# A minibinder for a DUF6978 family protein

A tryptophan sits on a strand at the heart of this site, with arginines on the neighbouring strand and in the surrounding loops. The target is a DUF6978 family protein from Actinomycetes, possibly a single domain of it, and the binder is a 71-residue miniprotein. All structures and binding outcomes here come from computational prediction, not from measurement.

Target sequence: MLEQWQARDLLRMPKIYSRDALVDLSAGVDDDLAIESEDGAEFFLLDVWRSRRSSRKARFQLRYRRGIVLARLCTSIPHTNPDGEHIGAPHLHLFREGYEAKWAEGLAPFPTHRAALEDFCKRINLPTPDIQGGVV

Starting binder: RPFFSEATRRRAAEIFADYGYRPEDLTFDDEEDGADFLSFARNELRPFRDGRSRRLRRRLDREARAYRAAQ

The predicted pose of the binder on its target:
């Protein structure tokens, strides 16, 4: 069980890609990239997904130790928070102790999936990777 | 013929409701929506290690294979 202060530290710490990283934001992508803290002590996965059918549906996610979701950005599917509040899209899930990543907050719309991924990387203190596609 | 059985669609909706999805926001309407839902579900359930999420993932995979084999 991750404590809230630990999750906050993990989100804030500087991160790098473990190897050369290219993100292909084509329709149907379902990939993950290995991420580590700059000091090499912590390991993460960046998940990148786009619907094959819907040009609007994309999701970007940071996982710690392969299973703990620290953050997730969803571009188009609405979300209902644990208190019953309906959150539109796009929205950002952030780890909350006792709730995993079930809580989300609304975000302003993004003009492209590339812009959404760039925003997500900034929020998790990760350099923007080389990105192919995602301009619509 | 639907891509997934009614029982599987109902179970998926129940499990995804706990993750904050309304049933009307999940689409299973035809063969291509079923395949897209499978991709979405694989991605969404990836971090979850609980028995029901793993069983749902296996059930979705099984029904998808059966559907494609019947084509």
């Amino acid at each position: 069980m991750l404590e809230q202060w630990q999750a906050r530290d993990l989100l804030r710490m500087p991160k790098i890609y473990s190897r050369d990283a290219l993100v292909d934001l084509s329709a149907g992508v379902d990939d993950d990239l290995a991420i580590e803290s700059e000091d090499g002590a912590e390991f993460f996965l960046l998940d990148v997904w786009r619907s094959r059918r819907s040009s609007r549906k994309a999701r970007f996610q940071l996982r710690y130790r392969r299973g703990i979701v620290l953050a997730r950005l969803c571009t188009s599917i609405p979300h209902t928070n644990p208190d019953g509040e309906h959150i539109g899209a796009p929205h950002l899930h952030l780890f909350r102790e006792g709730y995993e990543a079930k809580w989300a907050e609304g975000l302003a719309p993004f003009p492209t999936h590339r812009a959404a991924l760039e925003d997500f990387c900034k929020r998790i203190n990760l350099p923007t990777p080389d990105i192919q596609g995602g301009v619509v | 013929r639907p891509f997934f059985s009614e029982a599987t669609r109902r179970r998926a909706a129940e499990i995804f409701a706990d993750y904050g999805y309304r049933p009307e926001d999940l689409t299973f309407d035809d063969e291509e929506d079923g395949a897209d839902f499978l991709s979405f579900a694989r991605n969404e359930l990836r971090p979850f290690r609980d028995g029901r999420s793993r069983r749902l993932r296996r059930r979705l995979d099984r029904e998808a294979r059966a559907y494609r084999a019947a084509q």

The binder's helix 2 lies across that tryptophan, target W49, and the nearby R59. The long binder loop preceding the helix reaches target I77, P78, T80 and H86. Each design adds one mutation to the running best, which at first is the starting binder.

## Helix 2 around target W49

The first design is D36V. Binder D36, in helix 2, hydrogen-bonds to target S51 and to the backbone of R52 and R53, and rests against R53. Compared with the running best, the predicted outcome is a large loss. The model cannot place the variant on the target with confidence. Valine's side chain accepts no hydrogen bonds, so the helix probably loses its hold on this loop.

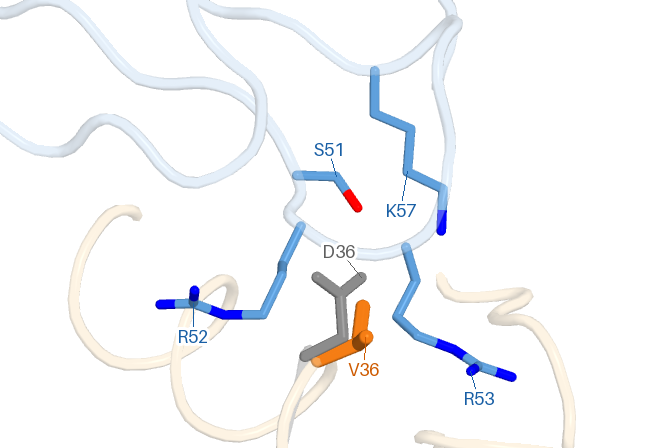
D36V laid onto the earlier design's pose near target S51, R52, R53 and K57, with the old side chain gray, the new one orange and target residues blue. In every panel, a dashed line is a polar contact in that particular model; the text follows the consensus of the predictions, so the two can differ.

N43F lies two turns along the helix, where the asparagine touches target W49 and hydrogen-bonds to R59. From what the model says, N43F likely enhances binding, and it becomes the running best. The phenylalanine lies against target D47, W49, R59 and Q61. Binder Y21 gains a hydrogen bond to R59, while binder E44 loses its salt bridge to R72. A flat ring probably covers the tryptophan and the stems of its polar neighbours better than a small amide does.

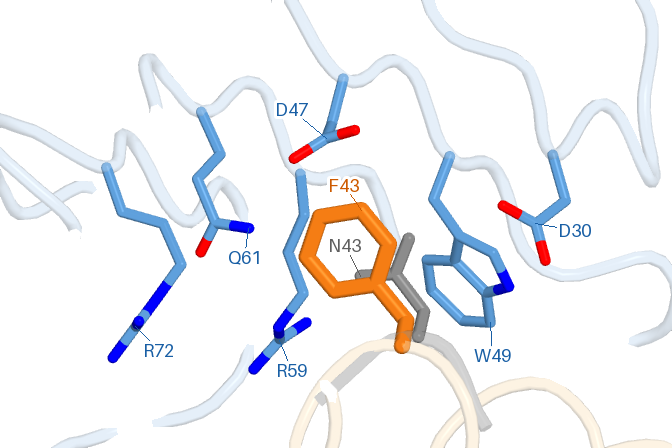
N43F with target D30, D47, W49, R59, Q61 and R72.

## The long loop beside target P78 and H86

R22H changes a binder loop arginine that leans on target H86. The expectation is that R22H weakens binding greatly. The histidine keeps no steady contact with the target, perhaps because it lacks arginine's reach.

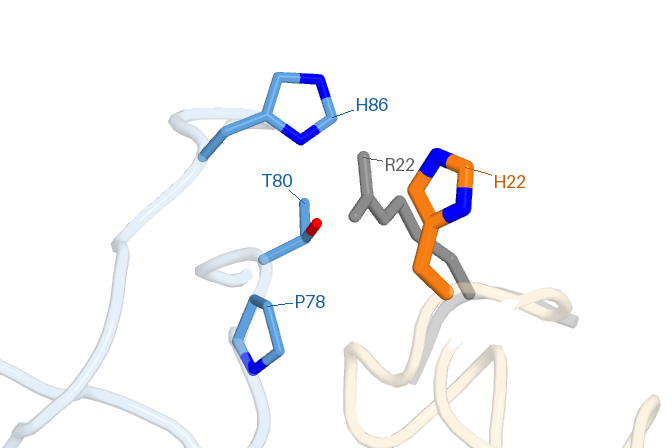
R22H with target P78, T80 and H86.

D25E lengthens the binder aspartate that rests on target P78. In the modelled complex, this is a strongly affinity-reducing change. The glutamate only grazes target K57, I77 and P78. Binder Y21 loses its hydrogen bond to R59, and binder R22 leaves H86. Although the charge is preserved, the longer side chain seems to unsettle the loop in this design.

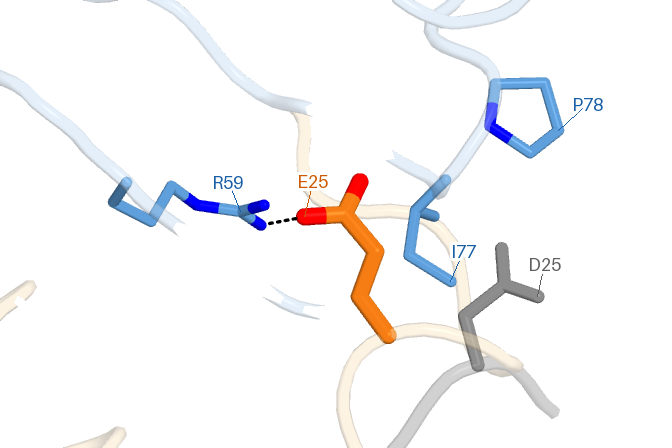
D25E near target R59, I77 and P78, with the old binder laid onto the new pose.

## Helix 2 and the loop that precedes it

S39A removes the helix 2 hydroxyl that hydrogen-bonds to target W49. Following S39A, the complex is predicted to be about equally stable, and the serine stays. Alanine just brushes W49, while binder D36 trades its bond to the target R52 backbone for a salt bridge with K57. The serine's bond appears dispensable, or is offset by that rearrangement.

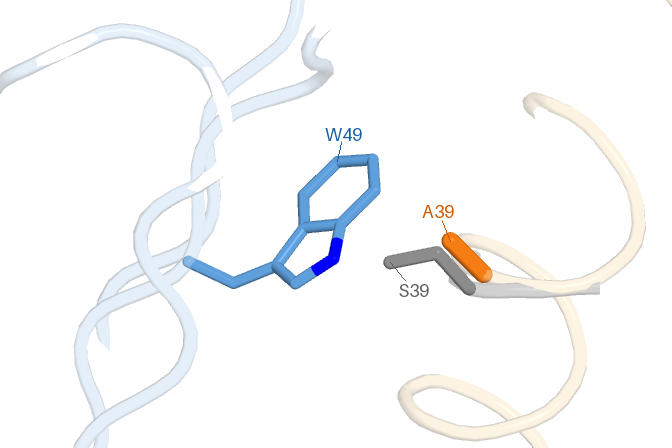
S39A beside target W49.

E44R reverses the charge of a helix 2 glutamate that forms a salt bridge with target R59. Relative to the running best, the model suggests that E44R probably binds far worse. No reliable bound arrangement emerges. The likely cause is that an attraction to R59 gives way to repulsion in an already positive patch.

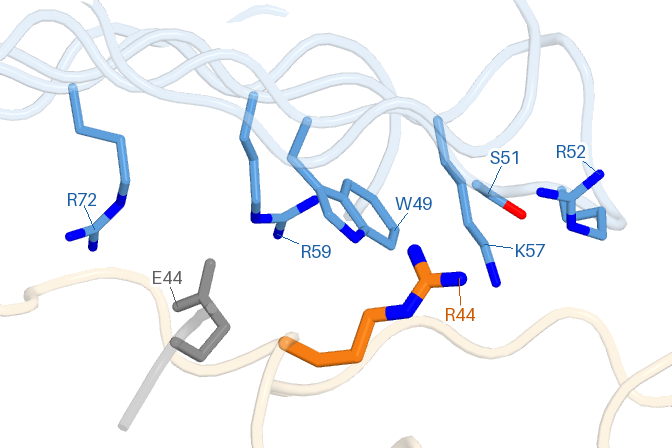
E44R laid onto the earlier design's pose, with target W49, S51, R52, K57, R59 and R72.

G20K adds a side chain where the binder loop makes a backbone-to-backbone hydrogen bond with target T80. Against the running best, the computed outcome is a large loss. The lysine touches target H79, P82 and K102, and binder F28 meets K57, but the T80 bond is gone. Glycine may allow a backbone shape or close approach that lysine cannot.

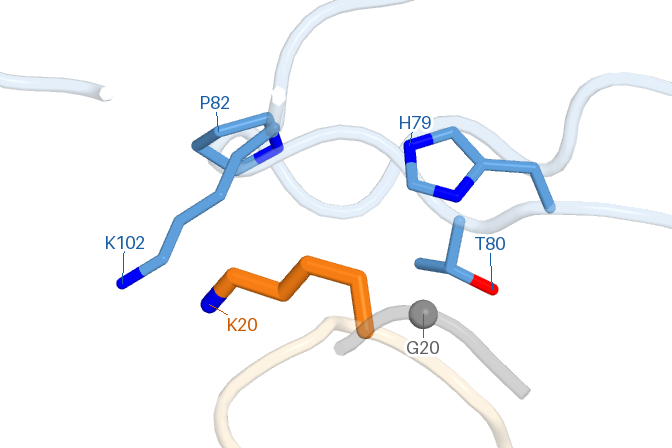
G20K with target H79, T80, P82 and K102.

E32Y replaces a binder loop glutamate that lies against target R53 and forms a salt bridge with it. According to the model, E32Y likely has little effect on binding, and it is not carried forward. The tyrosine keeps the contact without the salt bridge. An aromatic ring against arginine may be a fair exchange for an exposed charge pair.

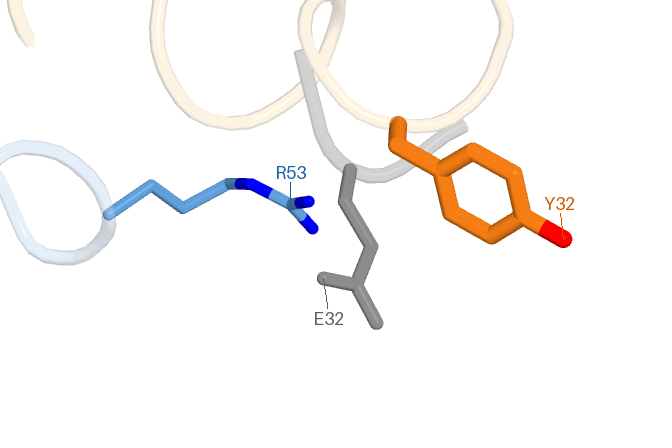
E32Y beside target R53.

F43Y adds a hydroxyl to the binder ring that covers target D47, W49, R59 and Q61. The prediction is that F43Y weakens binding sharply. The tyrosine keeps those contacts and hydrogen-bonds to the backbone of D47, R59 and Q61. The backbone of binder Y19 bonds to H79, and binder E44 regains R72. However, binder R22 leaves H86, and binder R52 comes near the like-charged target K102. These contacts do not clearly explain the result, though forcing a hydroxyl against the strands may shift the whole binder.

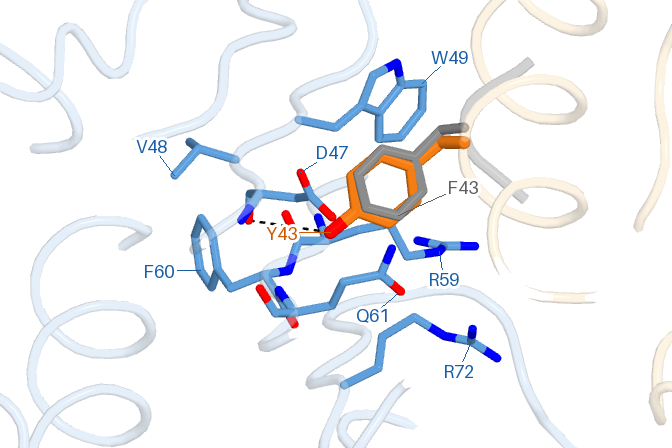
F43Y with target D47, W49, R59, Q61 and R72.

## Binder acids facing target P78, R59 and S51

D25F puts a large ring in place of the binder aspartate on target P78. For the bound pair, this is computed to be a strongly affinity-reducing change. The phenylalanine contacts I77 instead, and the bond from binder Y21 to target R59 disappears. As with D25E, the cost may lie in disturbing the surrounding loop.

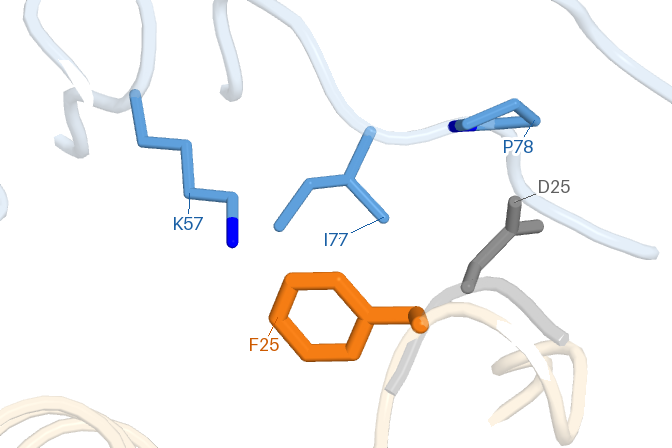
D25F with target K57, I77 and P78.

E44A trims away the binder carboxylate paired with target R59. After E44A, the modelled complex is far less stable. The prediction settles on no trustworthy placement. Alanine introduces no repulsion, so this result and E44R together suggest that the negative charge itself matters.

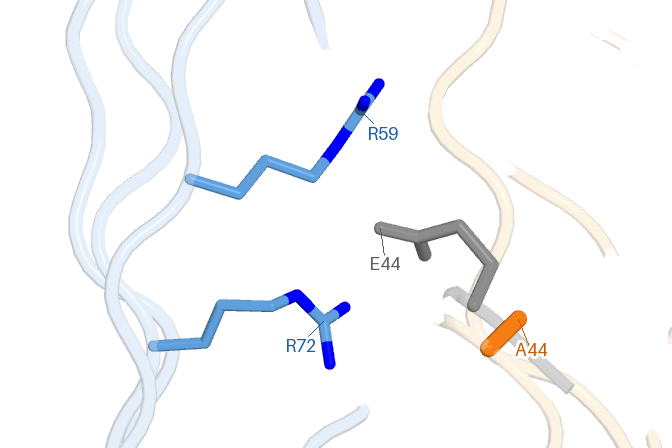
E44A with target R59 and R72.

D25P puts a backbone-constraining residue at the binder position that touches target P78. Next to the running best, D25P is predicted to bind much worse. The proline makes no lasting target contact, binder R22 moves onto P78, and binder Y21 again loses R59. Proline probably reshapes the loop.

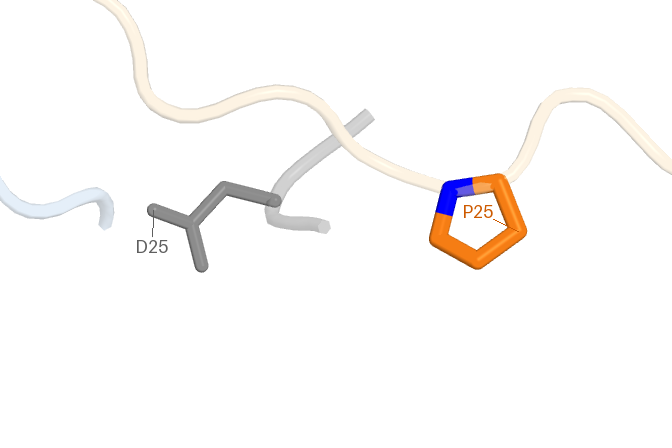
D25P with the old binder laid onto the new pose, and no target residue close enough to draw.

D25Q swaps the same aspartate, on target P78, for a longer, neutral amide. With the running best as the reference, the predicted outcome is a loss, though smaller than the earlier ones at this position. The glutamine touches I77 and hydrogen-bonds to the P78 backbone. Binder Y21 keeps its bond to R59, which may explain the milder penalty.

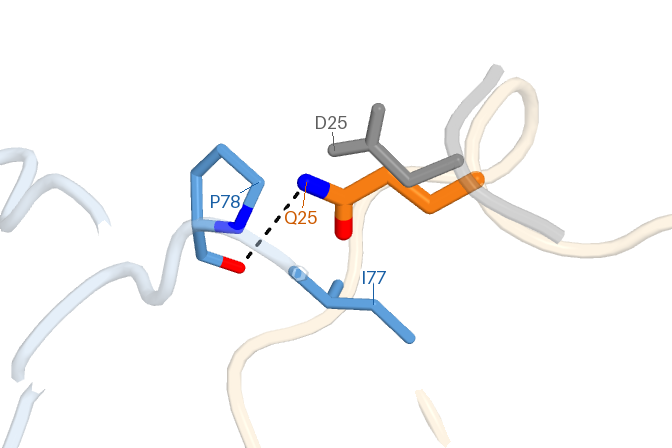
D25Q with target I77 and P78.

D36L returns to the helix 2 aspartate that bonds to target S51 and the R52 backbone and touches R53. The model indicates that D36L likely diminishes binding severely. As with valine, the binder's position is left uncertain. Leucine is close to aspartate in shape, which points to polar chemistry as the missing ingredient.

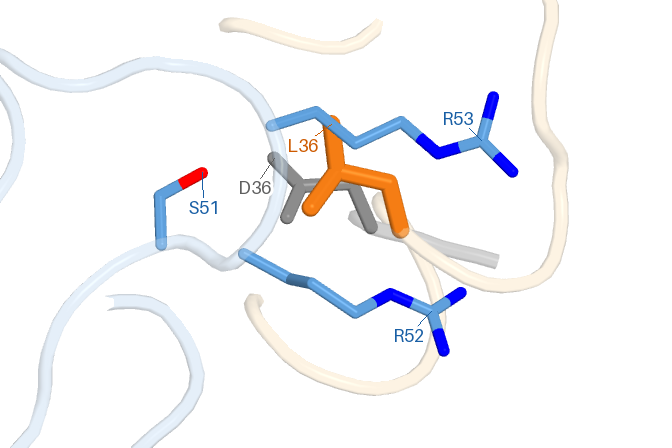
D36L with target S51, R52 and R53.

## Loop contacts around the rim

T27D changes a binder loop threonine that only skims target K57. The expectation is that T27D leaves binding essentially unchanged, and the threonine is retained. The aspartate does form a salt bridge with K57. Such a pair may gain little when both charges are already well served by water.

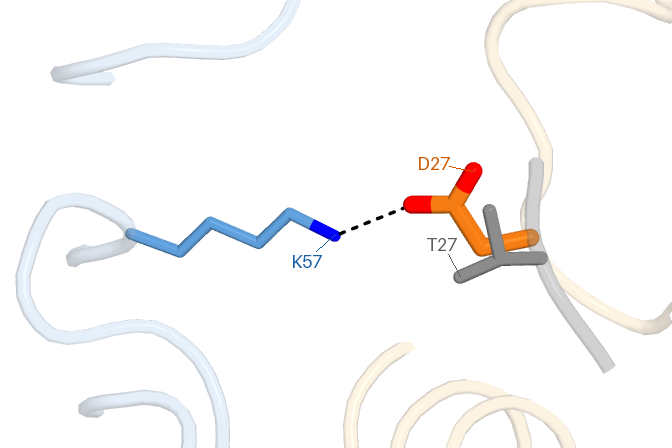
T27D beside target K57.

F48R lies in the binder loop just after helix 2, where the phenylalanine makes only glancing contact with target E100. In the predicted complex, F48R is an affinity-enhancing change, and it joins N43F in the running best. The arginine sits near target R72, a like charge, so its contacts do not explain the gain. Replacing a little-used hydrophobic ring could help, but that is conjecture.

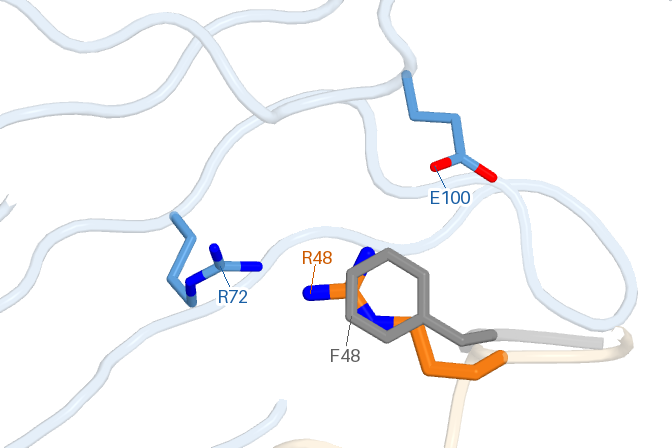
F48R with target R72 and E100.

D36H tests a polar ring where the binder aspartate bonds to target S51 and the R52 backbone and touches S51 and R53. With D36H, the complex is computed to be much less stable. The histidine contacts W49 and hydrogen-bonds to S51 and K57, but the R52 bond is lost, as is a backbone hydrogen bond between binder S39 and target W49. Polarity alone seems insufficient, and all three substitutions here suggest a need for a compact carboxylate.

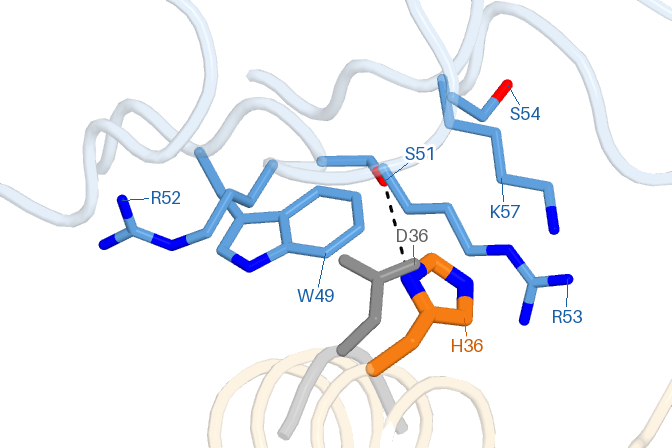
D36H with target W49, S51, R52, R53, S54 and K57.

D25E is now made on the binder carrying N43F+F48R, where the aspartate still rests on target P78. Relative to this running best, the model suggests that it probably binds about the same, and it is not kept. The glutamate stays on P78 and hydrogen-bonds to H86. Binder L26 meets I77, and binder T27 gains a backbone hydrogen bond with K57. This time the Y21 bond to R59 survives, so the effect of D25E seems to depend on the rest of the binder and how the loop settles.

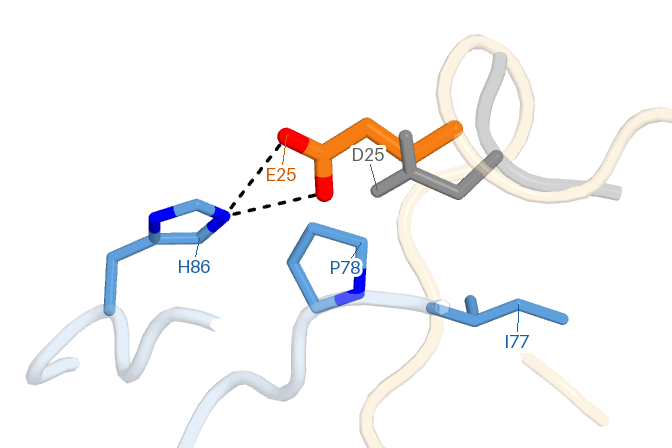
D25E on the N43F+F48R binder, with target I77, P78 and H86.

## The assembled interface

The best design overall is N43F+F48R. It is predicted to bind far better than the starting binder, with a confidently modelled interface.

Final binder: RPFFSEATRRRAAEIFADYGYRPEDLTFDDEEDGADFLSFARFELRPRRDGRSRRLRRRLDREARAYRAAQ

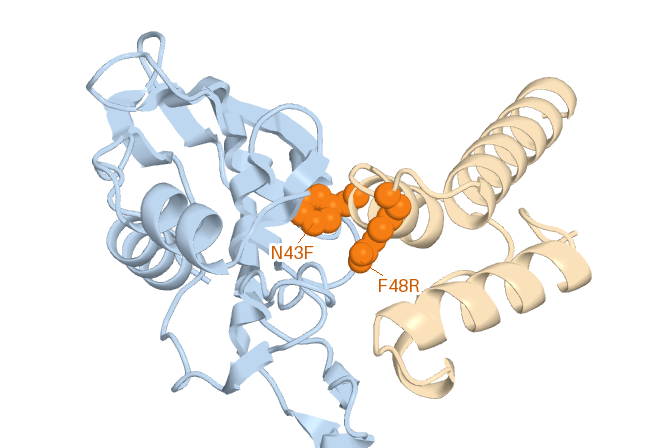
The whole final complex, with the target pale blue, the binder pale orange and the side chains that differ from the start as orange spheres.

## What the target wants

The predictions favor a hydrophobic centre on helix 2. Binder F40 and F43 cover target W49 and R59, and position 43 does better with phenylalanine than with asparagine or tyrosine. Acids are favored on either side: D36 to hold the target's S51–R53 loop, and E44 near R59. Every replacement of either is predicted to be very costly, although the E44 salt bridge is not a steady feature of the final model.

In the long loop, the predictions favor glycine at 20 for the backbone bond to target T80, and arginine at 22 to reach H86. Aspartate is the safest choice at 25, with glutamate tolerated only alongside F48R. All the large predicted losses at that position coincide with losing the bond from binder Y21 to target R59. Arginine is preferred over phenylalanine at 48 for unclear reasons, while positions 27, 32 and 39 accept the one alternative tried at each.

The changes to avoid are removing the acids at 36 and 44, adding a hydroxyl to F43, and placing a bulky ring or proline at 25. Extra hydrogen bonds or salt bridges do not by themselves bring better predicted binding.